A tyrosine on a helix of the target, an ASCH domain-containing protein from Alphaproteobacteria, offers a binder both an aromatic ring to lean on and a hydroxyl for hydrogen bonding. The site also includes three consecutive arginines and a loop running through threonine, alanine, proline and glutamine.

Target sequence: MNGMASGETQRAVAARDAEKALLVSIHSHYARLILSGEKRVELRRRFDSEAAGSRMLIYATSPTAAVVGHVVIDNVECLSTDEIWRLYGKDAAISAEDFRSYFAGVEDGCAVLLSNPKTYKEPVPLQDLRSTHGLTAPQSYIFLRDAHRELIAHEQD

Starting design, a 79-residue helical minibinder: NEREEAERAFLAALKEVKEKNPALAEISPEMLQDFVDSLSPGEQAEVKRFAGDEAKLRELAERLMEEHPDYWISIIAKQ

Predicted structure:
Amino acid sequence: MNGMASGETQRAVAARDAEKALLVSIHSHYARLILSGEKRVELRRRFDSEAAGSRMLIYATSPTAAVVGHVVIDNVECLSTDEIWRLYGKDAAISAEDFRSYFAGVEDGCAVLLSNPKTYKEPVPLQDLRSTHGLTAPQSYIFLRDAHRELIAHEQD
Amino acid sequence: NEREEAERAFLAALKEVKEKNPALAEISPEMLQDFVDSLSPGEQAEVKRFAGDEAKLRELAERLMEEHPDYWISIIAKQ
């Protein structure tokens, strides 16, 4: 029991450090901007700050319906919407009108800071997510687990 | 404001979809509100664009709920 607990703890820490990843649903328009490097901040009303440091696999929603690439989450900053606009508005690739509409009636939001975009040559379609990886499209995001290591390693090289 | 009105119409569409699907019977109004609160900017823009078209909002709600069955199961488990 003690040896198994120690072994699992060490494996879990190593797996988290080496394979920590999220699968995130993003509208196809914004997914293209993220992967081109033009959009360096993703905006959400809610986002888990534990995602900082993770690889973010981008599921571009319908009609694309595929994992099209990944980025690294450098940090998650949950701030007032006024501060988010001031600090990150230029990097969010969103008009002032759309920003105000998205955050209307909301005092705080989250800025997800992104780097190292990689566009896949071979997107992973939703059918393959379901049949090969036992996943479905996330409503917002999900943390990936060891069972998804092949998906996480997709086009790493 | 227009965002809140559009999202209220979308919430009504989600309720209709939920009521027609026995597998979703345990989804609470709070869970539907959390779904709406978690929309991305792209999804919110679709909701706003379709806000005057009840049929399109229902189709969007059906698509989003059918694409995310594991999300709803995990939320129910958290109750």

None of these binders has been made or assayed, so every structure and every effect on binding is a prediction.

At the start, binder residues R3, P41 and Q44 lie against that tyrosine, target Y102. The binder's E7 pairs with target R45, its D34 and D37 pair with target R46, and its fourth helix meets the target loop from T136 to Q139. Each mutant is made from the best design so far, the incumbent, and compared with it. Substitutions are always in the binder.

Y71F removes the hydroxyl from a fourth-helix tyrosine that rests against target Q139. The mutant is predicted to bind far worse, and it cannot be placed reliably on the target. The hydroxyl may suit the polar surroundings of Q139, although the starting model shows no hydrogen bond that would explain the loss.

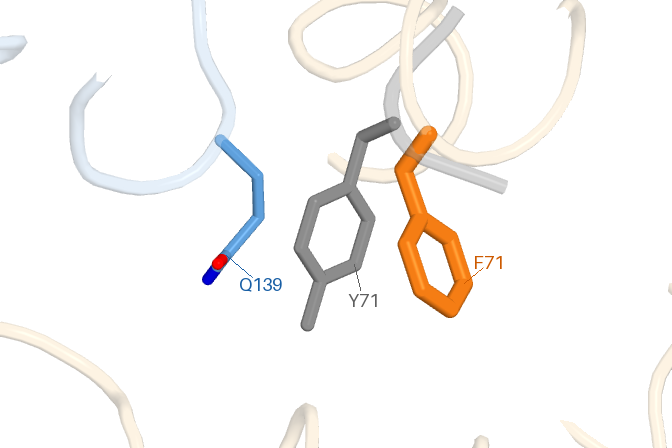
Y71F near target Q139, with the mutant laid onto the earlier design's pose; the old side chain is gray, the new one orange and target residues blue. Here and below, any dashes link polar atoms that lie close in one sampled model; only those that persist from model to model count as bonds in the text.

E4T, D34W and S38T come together. On the first helix, E4 grazes target A104 and G105; on the second, D34 forms a salt bridge with target R46, while S38 brushes target R46, Q139 and S140. Predicted binding is far worse, with no dependable pose. Trading a salt bridge for a bulky indole is a plausible cause, but the three effects cannot be separated.

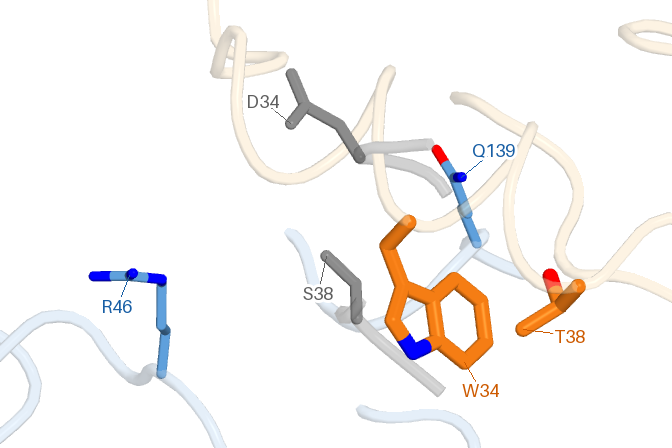
D34W and S38T with target R46 and Q139.

H68D replaces a fourth-helix histidine that lies along target A137, P138 and Q139 and hydrogen-bonds to their backbone. This mutant is predicted to bind worse, and its placement is uncertain. Aspartate may put an uncompensated negative charge near the loop's carbonyl oxygens.

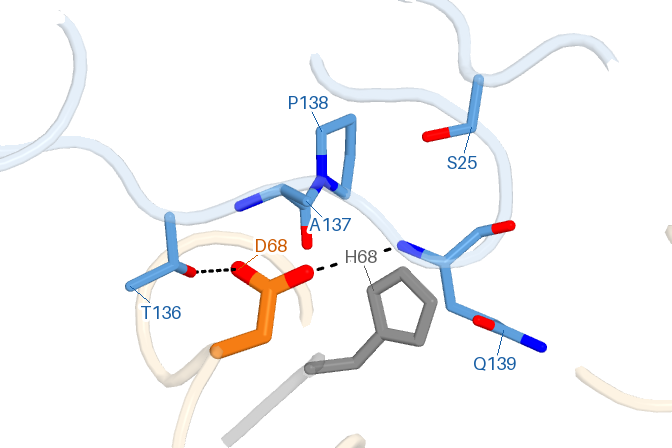
H68D with target S25 and the loop from T136 to Q139.

H68T exchanges the same histidine, with its backbone hydrogen bonds, for a small, neutral, branched residue. The mutant is predicted to bind better and becomes the incumbent. T68 only skims target T136 and A137, so direct contacts do not explain the gain. Perhaps a compact, uncharged side chain lets the helix settle more comfortably against the loop.

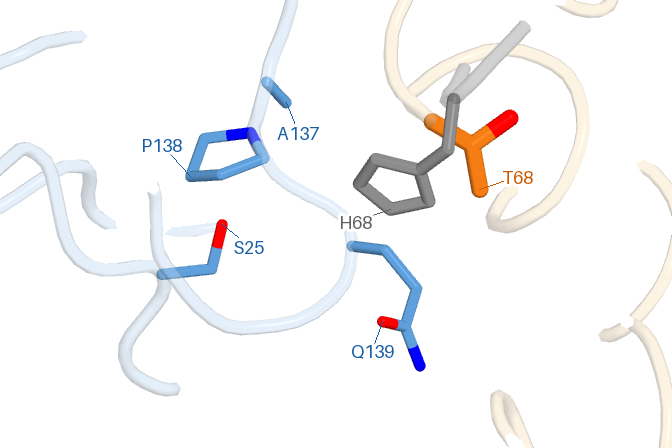
H68T with target S25, A137, P138 and Q139.

The next mutant combines A9R, S40P and P69A. A9 on the first helix has no lasting target contact, S40 in the loop before the third helix touches target R44, and P69 on the fourth helix now just reaches target T136. The prediction is for far better binding, and all three substitutions are carried forward. P40 stays against R44, while R9 and A69 have no steady partner. On the third helix, binder E43 gains contact with target H27 and a hydrogen bond to target T61, and binder E46 hydrogen-bonds to H27. Elsewhere, binder R3 leaves target S101. Proline may stiffen the entry to the third helix, though no mutant tests S40P alone.

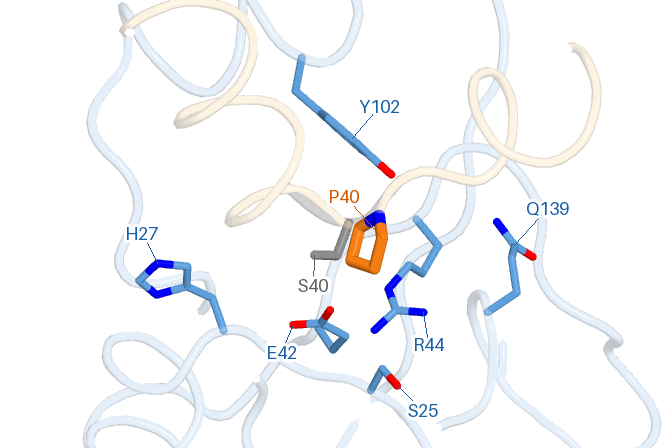
S40P among target S25, H27, E42, R44, Y102 and Q139.

L64M alters a fourth-helix leucine with no regular target contact. Binding is predicted to be better, so M64 joins the incumbent. The methionine does not engage the target either, but binder E67 now rests on target A137. The benefit may be indirect, through a shift in how the helix packs.

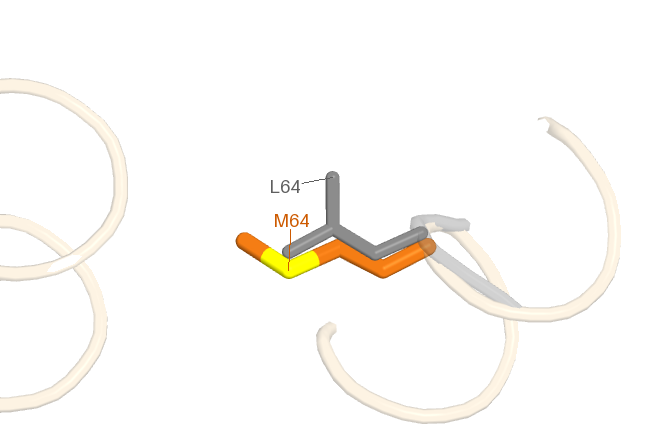
L64M, with no target residue near enough to draw.

Q44M changes a third-helix glutamine that lies against target Y102. The mutant is predicted to bind worse. Methionine still meets the tyrosine, and new hydrogen bonds link binder R3 to the backbone of target S101 and binder S38 to target R46. These contacts do not account for the decline.

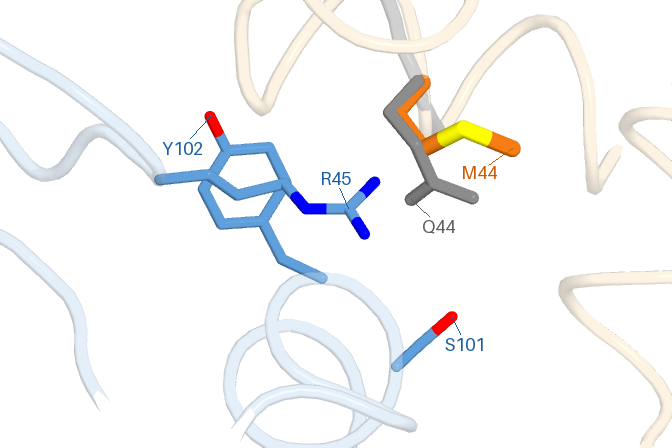
Q44M with target R45, S101 and Y102.

T68S takes a methyl group from the threonine, which in the incumbent now sits against target A137. Predicted binding worsens. Serine makes only glancing contact along target T136 to Q139, suggesting that the methyl supplies useful packing and that smallness alone is not enough.

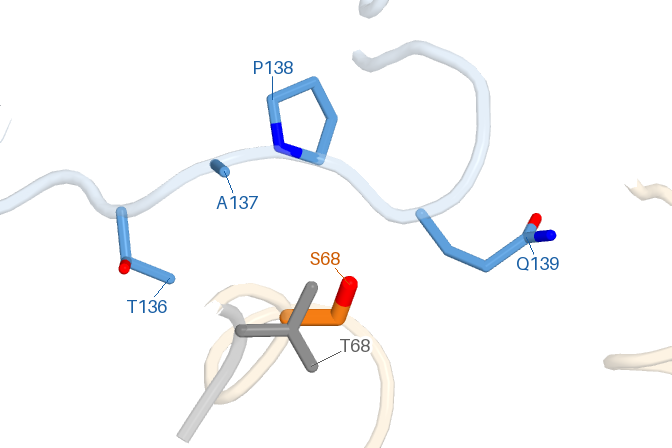
T68S beside target T136, A137, P138 and Q139.

E26K, M31Q and S38G are tried as a set. Loop residue E26 and second-helix M31 lack stable target contacts, whereas the backbone of S38 hydrogen-bonds to target S140. Predicted binding is about the same, and the incumbent stays. The backbones of binder G38 and F35 bond to target Q139, and that of E67 to the backbone of target A137, but binder E67 and D70 lose their links to target R130. Gains and losses may cancel.

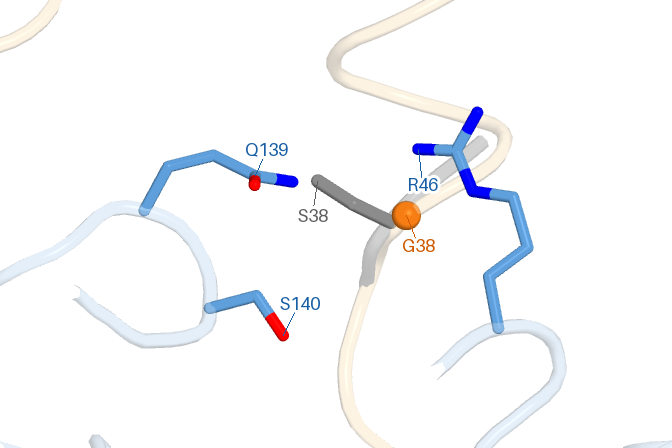
S38G with target R46, Q139 and S140.

T68H puts the original histidine in place of the threonine lying against target A137. This mutant is predicted to bind far worse. Histidine touches A137 and bonds to its backbone, yet binder E43 loses its packing against target T61, and binder E46 and E66 lose hydrogen bonds to target H27 and R130, respectively. The larger ring seems to gain a local bond at the expense of the wider fit.

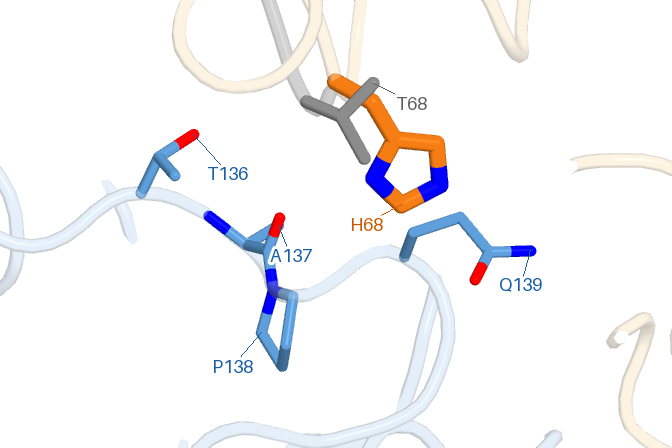
T68H beside the target loop from T136 to Q139.

D34H, P40Q and Q44I change three contacting residues. D34 has a salt bridge to target R46 and a hydrogen bond to target Q139, P40 leans on target R44, and Q44 on target Y102. The prediction is essentially unchanged, so the set is not kept. H34 retains only the hydrogen bond, and I44 stays on the tyrosine. Q40 bonds to the backbone of target S25 and H27 and touches target I26, H27 and R44. Its added reach may offset the lost salt bridge and the packing given up by binder R3 and E43.

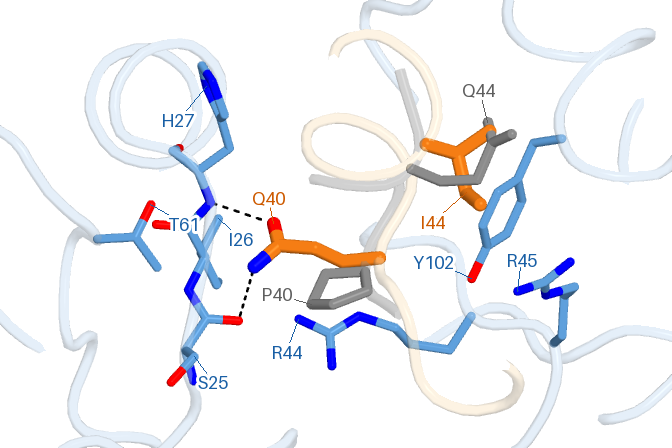
P40Q and Q44I with target residues including S25, I26, H27, R44 and Y102.

P41N replaces the proline that begins the third helix and nestles against target L43 and Y102. Far worse binding is predicted. Asparagine keeps contact with Y102 and both touches and hydrogen-bonds to target Y30, but it loses L43. A polar amide is probably a poor match for this hydrophobic patch.

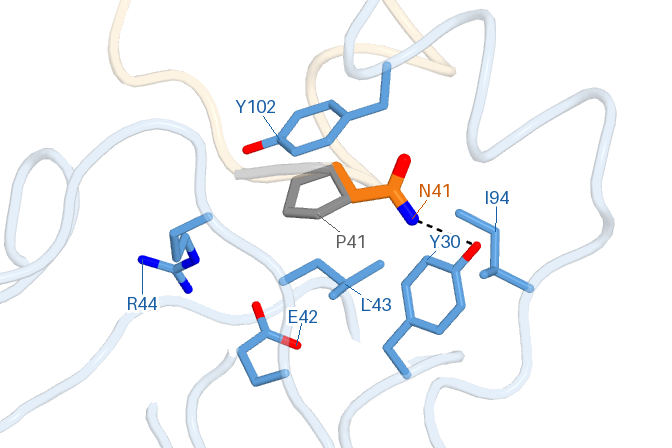
P41N with target residues including Y30, L43, I94 and Y102.

D70E lengthens a fourth-helix aspartate that forms a salt bridge with target R130 and touches target T136. The mutant is predicted to bind about as well as the incumbent, which is retained. Glutamate lies against both residues without the salt bridge, so that particular ion pair appears dispensable.

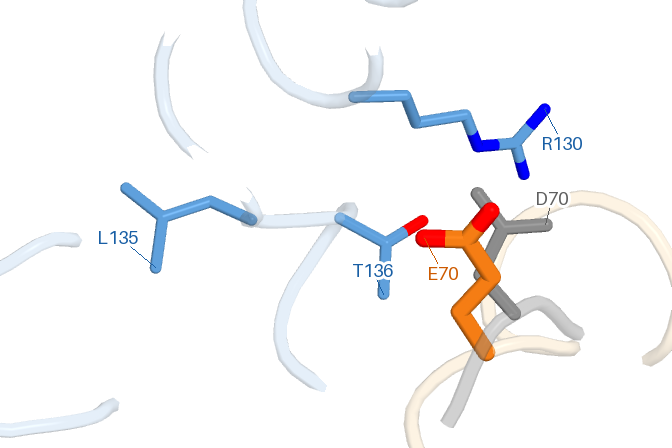
D70E with target R130, L135 and T136.

P41E puts a carboxylate where proline meets target L43 and Y102. It is predicted to bind far worse. E41 holds no consistent target contact, probably because shedding water from a charged group on a nonpolar patch is costly.

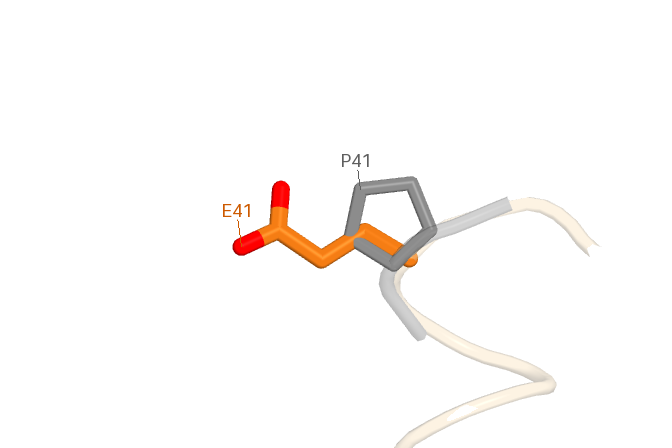
P41E, with the old binder laid onto the new pose and no target residue near enough to draw.

P41V offers target L43 and Y102 a branched hydrocarbon in place of the proline ring. Predicted binding holds level, and P41 remains. Valine keeps both contacts and adds target Y30. Set beside asparagine and glutamate, it suggests that compact nonpolar packing matters more here than proline's backbone constraint.

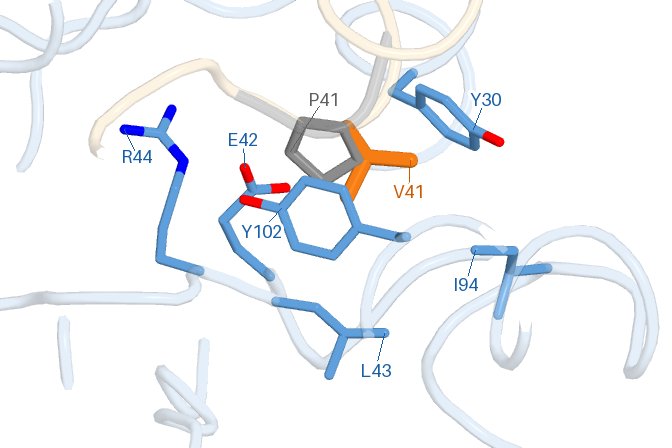
P41V with target residues including Y30, L43, I94 and Y102.

L32F, Q44M and E54P arrive together. Neither L32 on the second helix nor E54 on the fourth has a steady target partner, while Q44 lies against target Y102. The mutant is predicted to bind better and takes over as incumbent. F32 and P54 also lack target partners, and M44 only grazes Y102. Backbone hydrogen bonds appear from binder E67 to target A137 and from binder D70 to target T136. Binder R3 gives up its packing on Y102 and moves its hydrogen bond from the backbone of target A104 to that of Y102, and binder E7 loses its salt bridge with target R45. Since Q44M alone is unfavorable, one or both companions probably help, perhaps by adjusting the binder's fold.

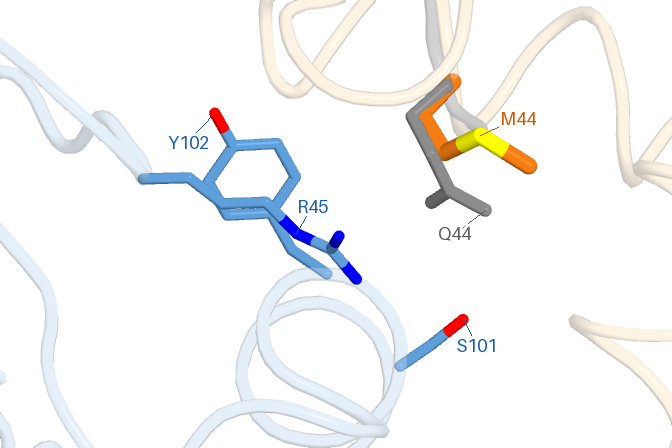
Q44M in the triple mutant, with target R45, S101 and Y102.

E43Q neutralizes a third-helix glutamate that rests on target H27 and T61 and hydrogen-bonds to T61. Binding is predicted to be worse, so E43 stays. Glutamine barely reaches target S25, I26, H27 and T61, and binder E46 loses its bond to H27, although binder R3 and E7 recover earlier contacts. The carboxylate, a stronger hydrogen-bond acceptor, may anchor this part of the helix.

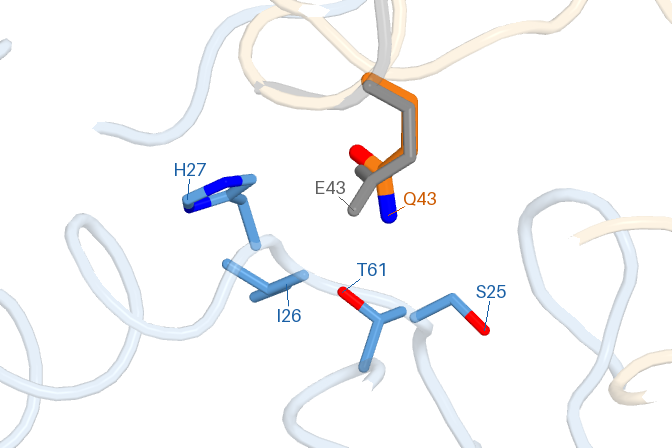
E43Q with target S25, I26, H27 and T61.

The best design overall carries A9R, L32F, S40P, Q44M, E54P, L64M, H68T and P69A. It has a confidently modelled interface and is predicted to bind far better than the starting design.

Final sequence: NEREEAERRFLAALKEVKEKNPALAEISPEMFQDFVDSLPPGEMAEVKRFAGDPAKLRELAERMMEETADYWISIIAKQ

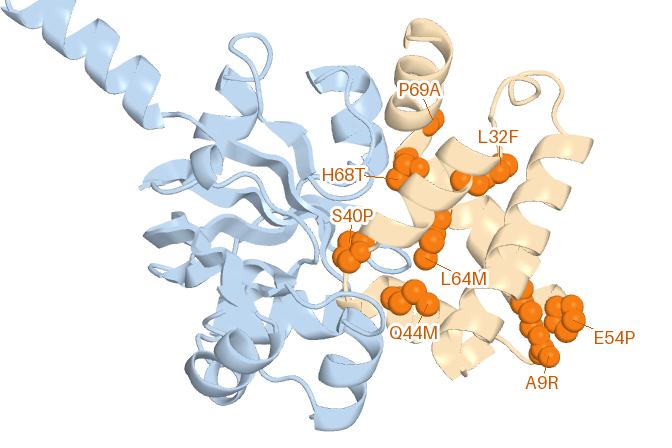
The final complex, with the target pale blue, the binder pale orange and side chains that differ from the start as orange spheres.

The predictions favor a binder that covers three parts of this target. Against target L43 and Y102, they favor a compact nonpolar residue at binder position 41, either proline or valine, and disfavor asparagine and glutamate. At target H27 and T61, they favor glutamate over glutamine at binder position 43, with binder E46 bonding nearby. Along the target loop from T136 to Q139, they favor threonine at binder position 68 over bulkier histidine, charged aspartate or smaller serine. Binder E67 and D70 supply hydrogen bonds to that loop, and binder Y71 is best left with its hydroxyl.

Binder positions without target contacts also count, as M64 shows, while P40, F32 and P54 are supported only as parts of combinations. What the predictions caution against is judging a side chain by its own hydrogen bonds: at binder positions 41 and 68, a residue that fits closely is favored over one that adds a bond.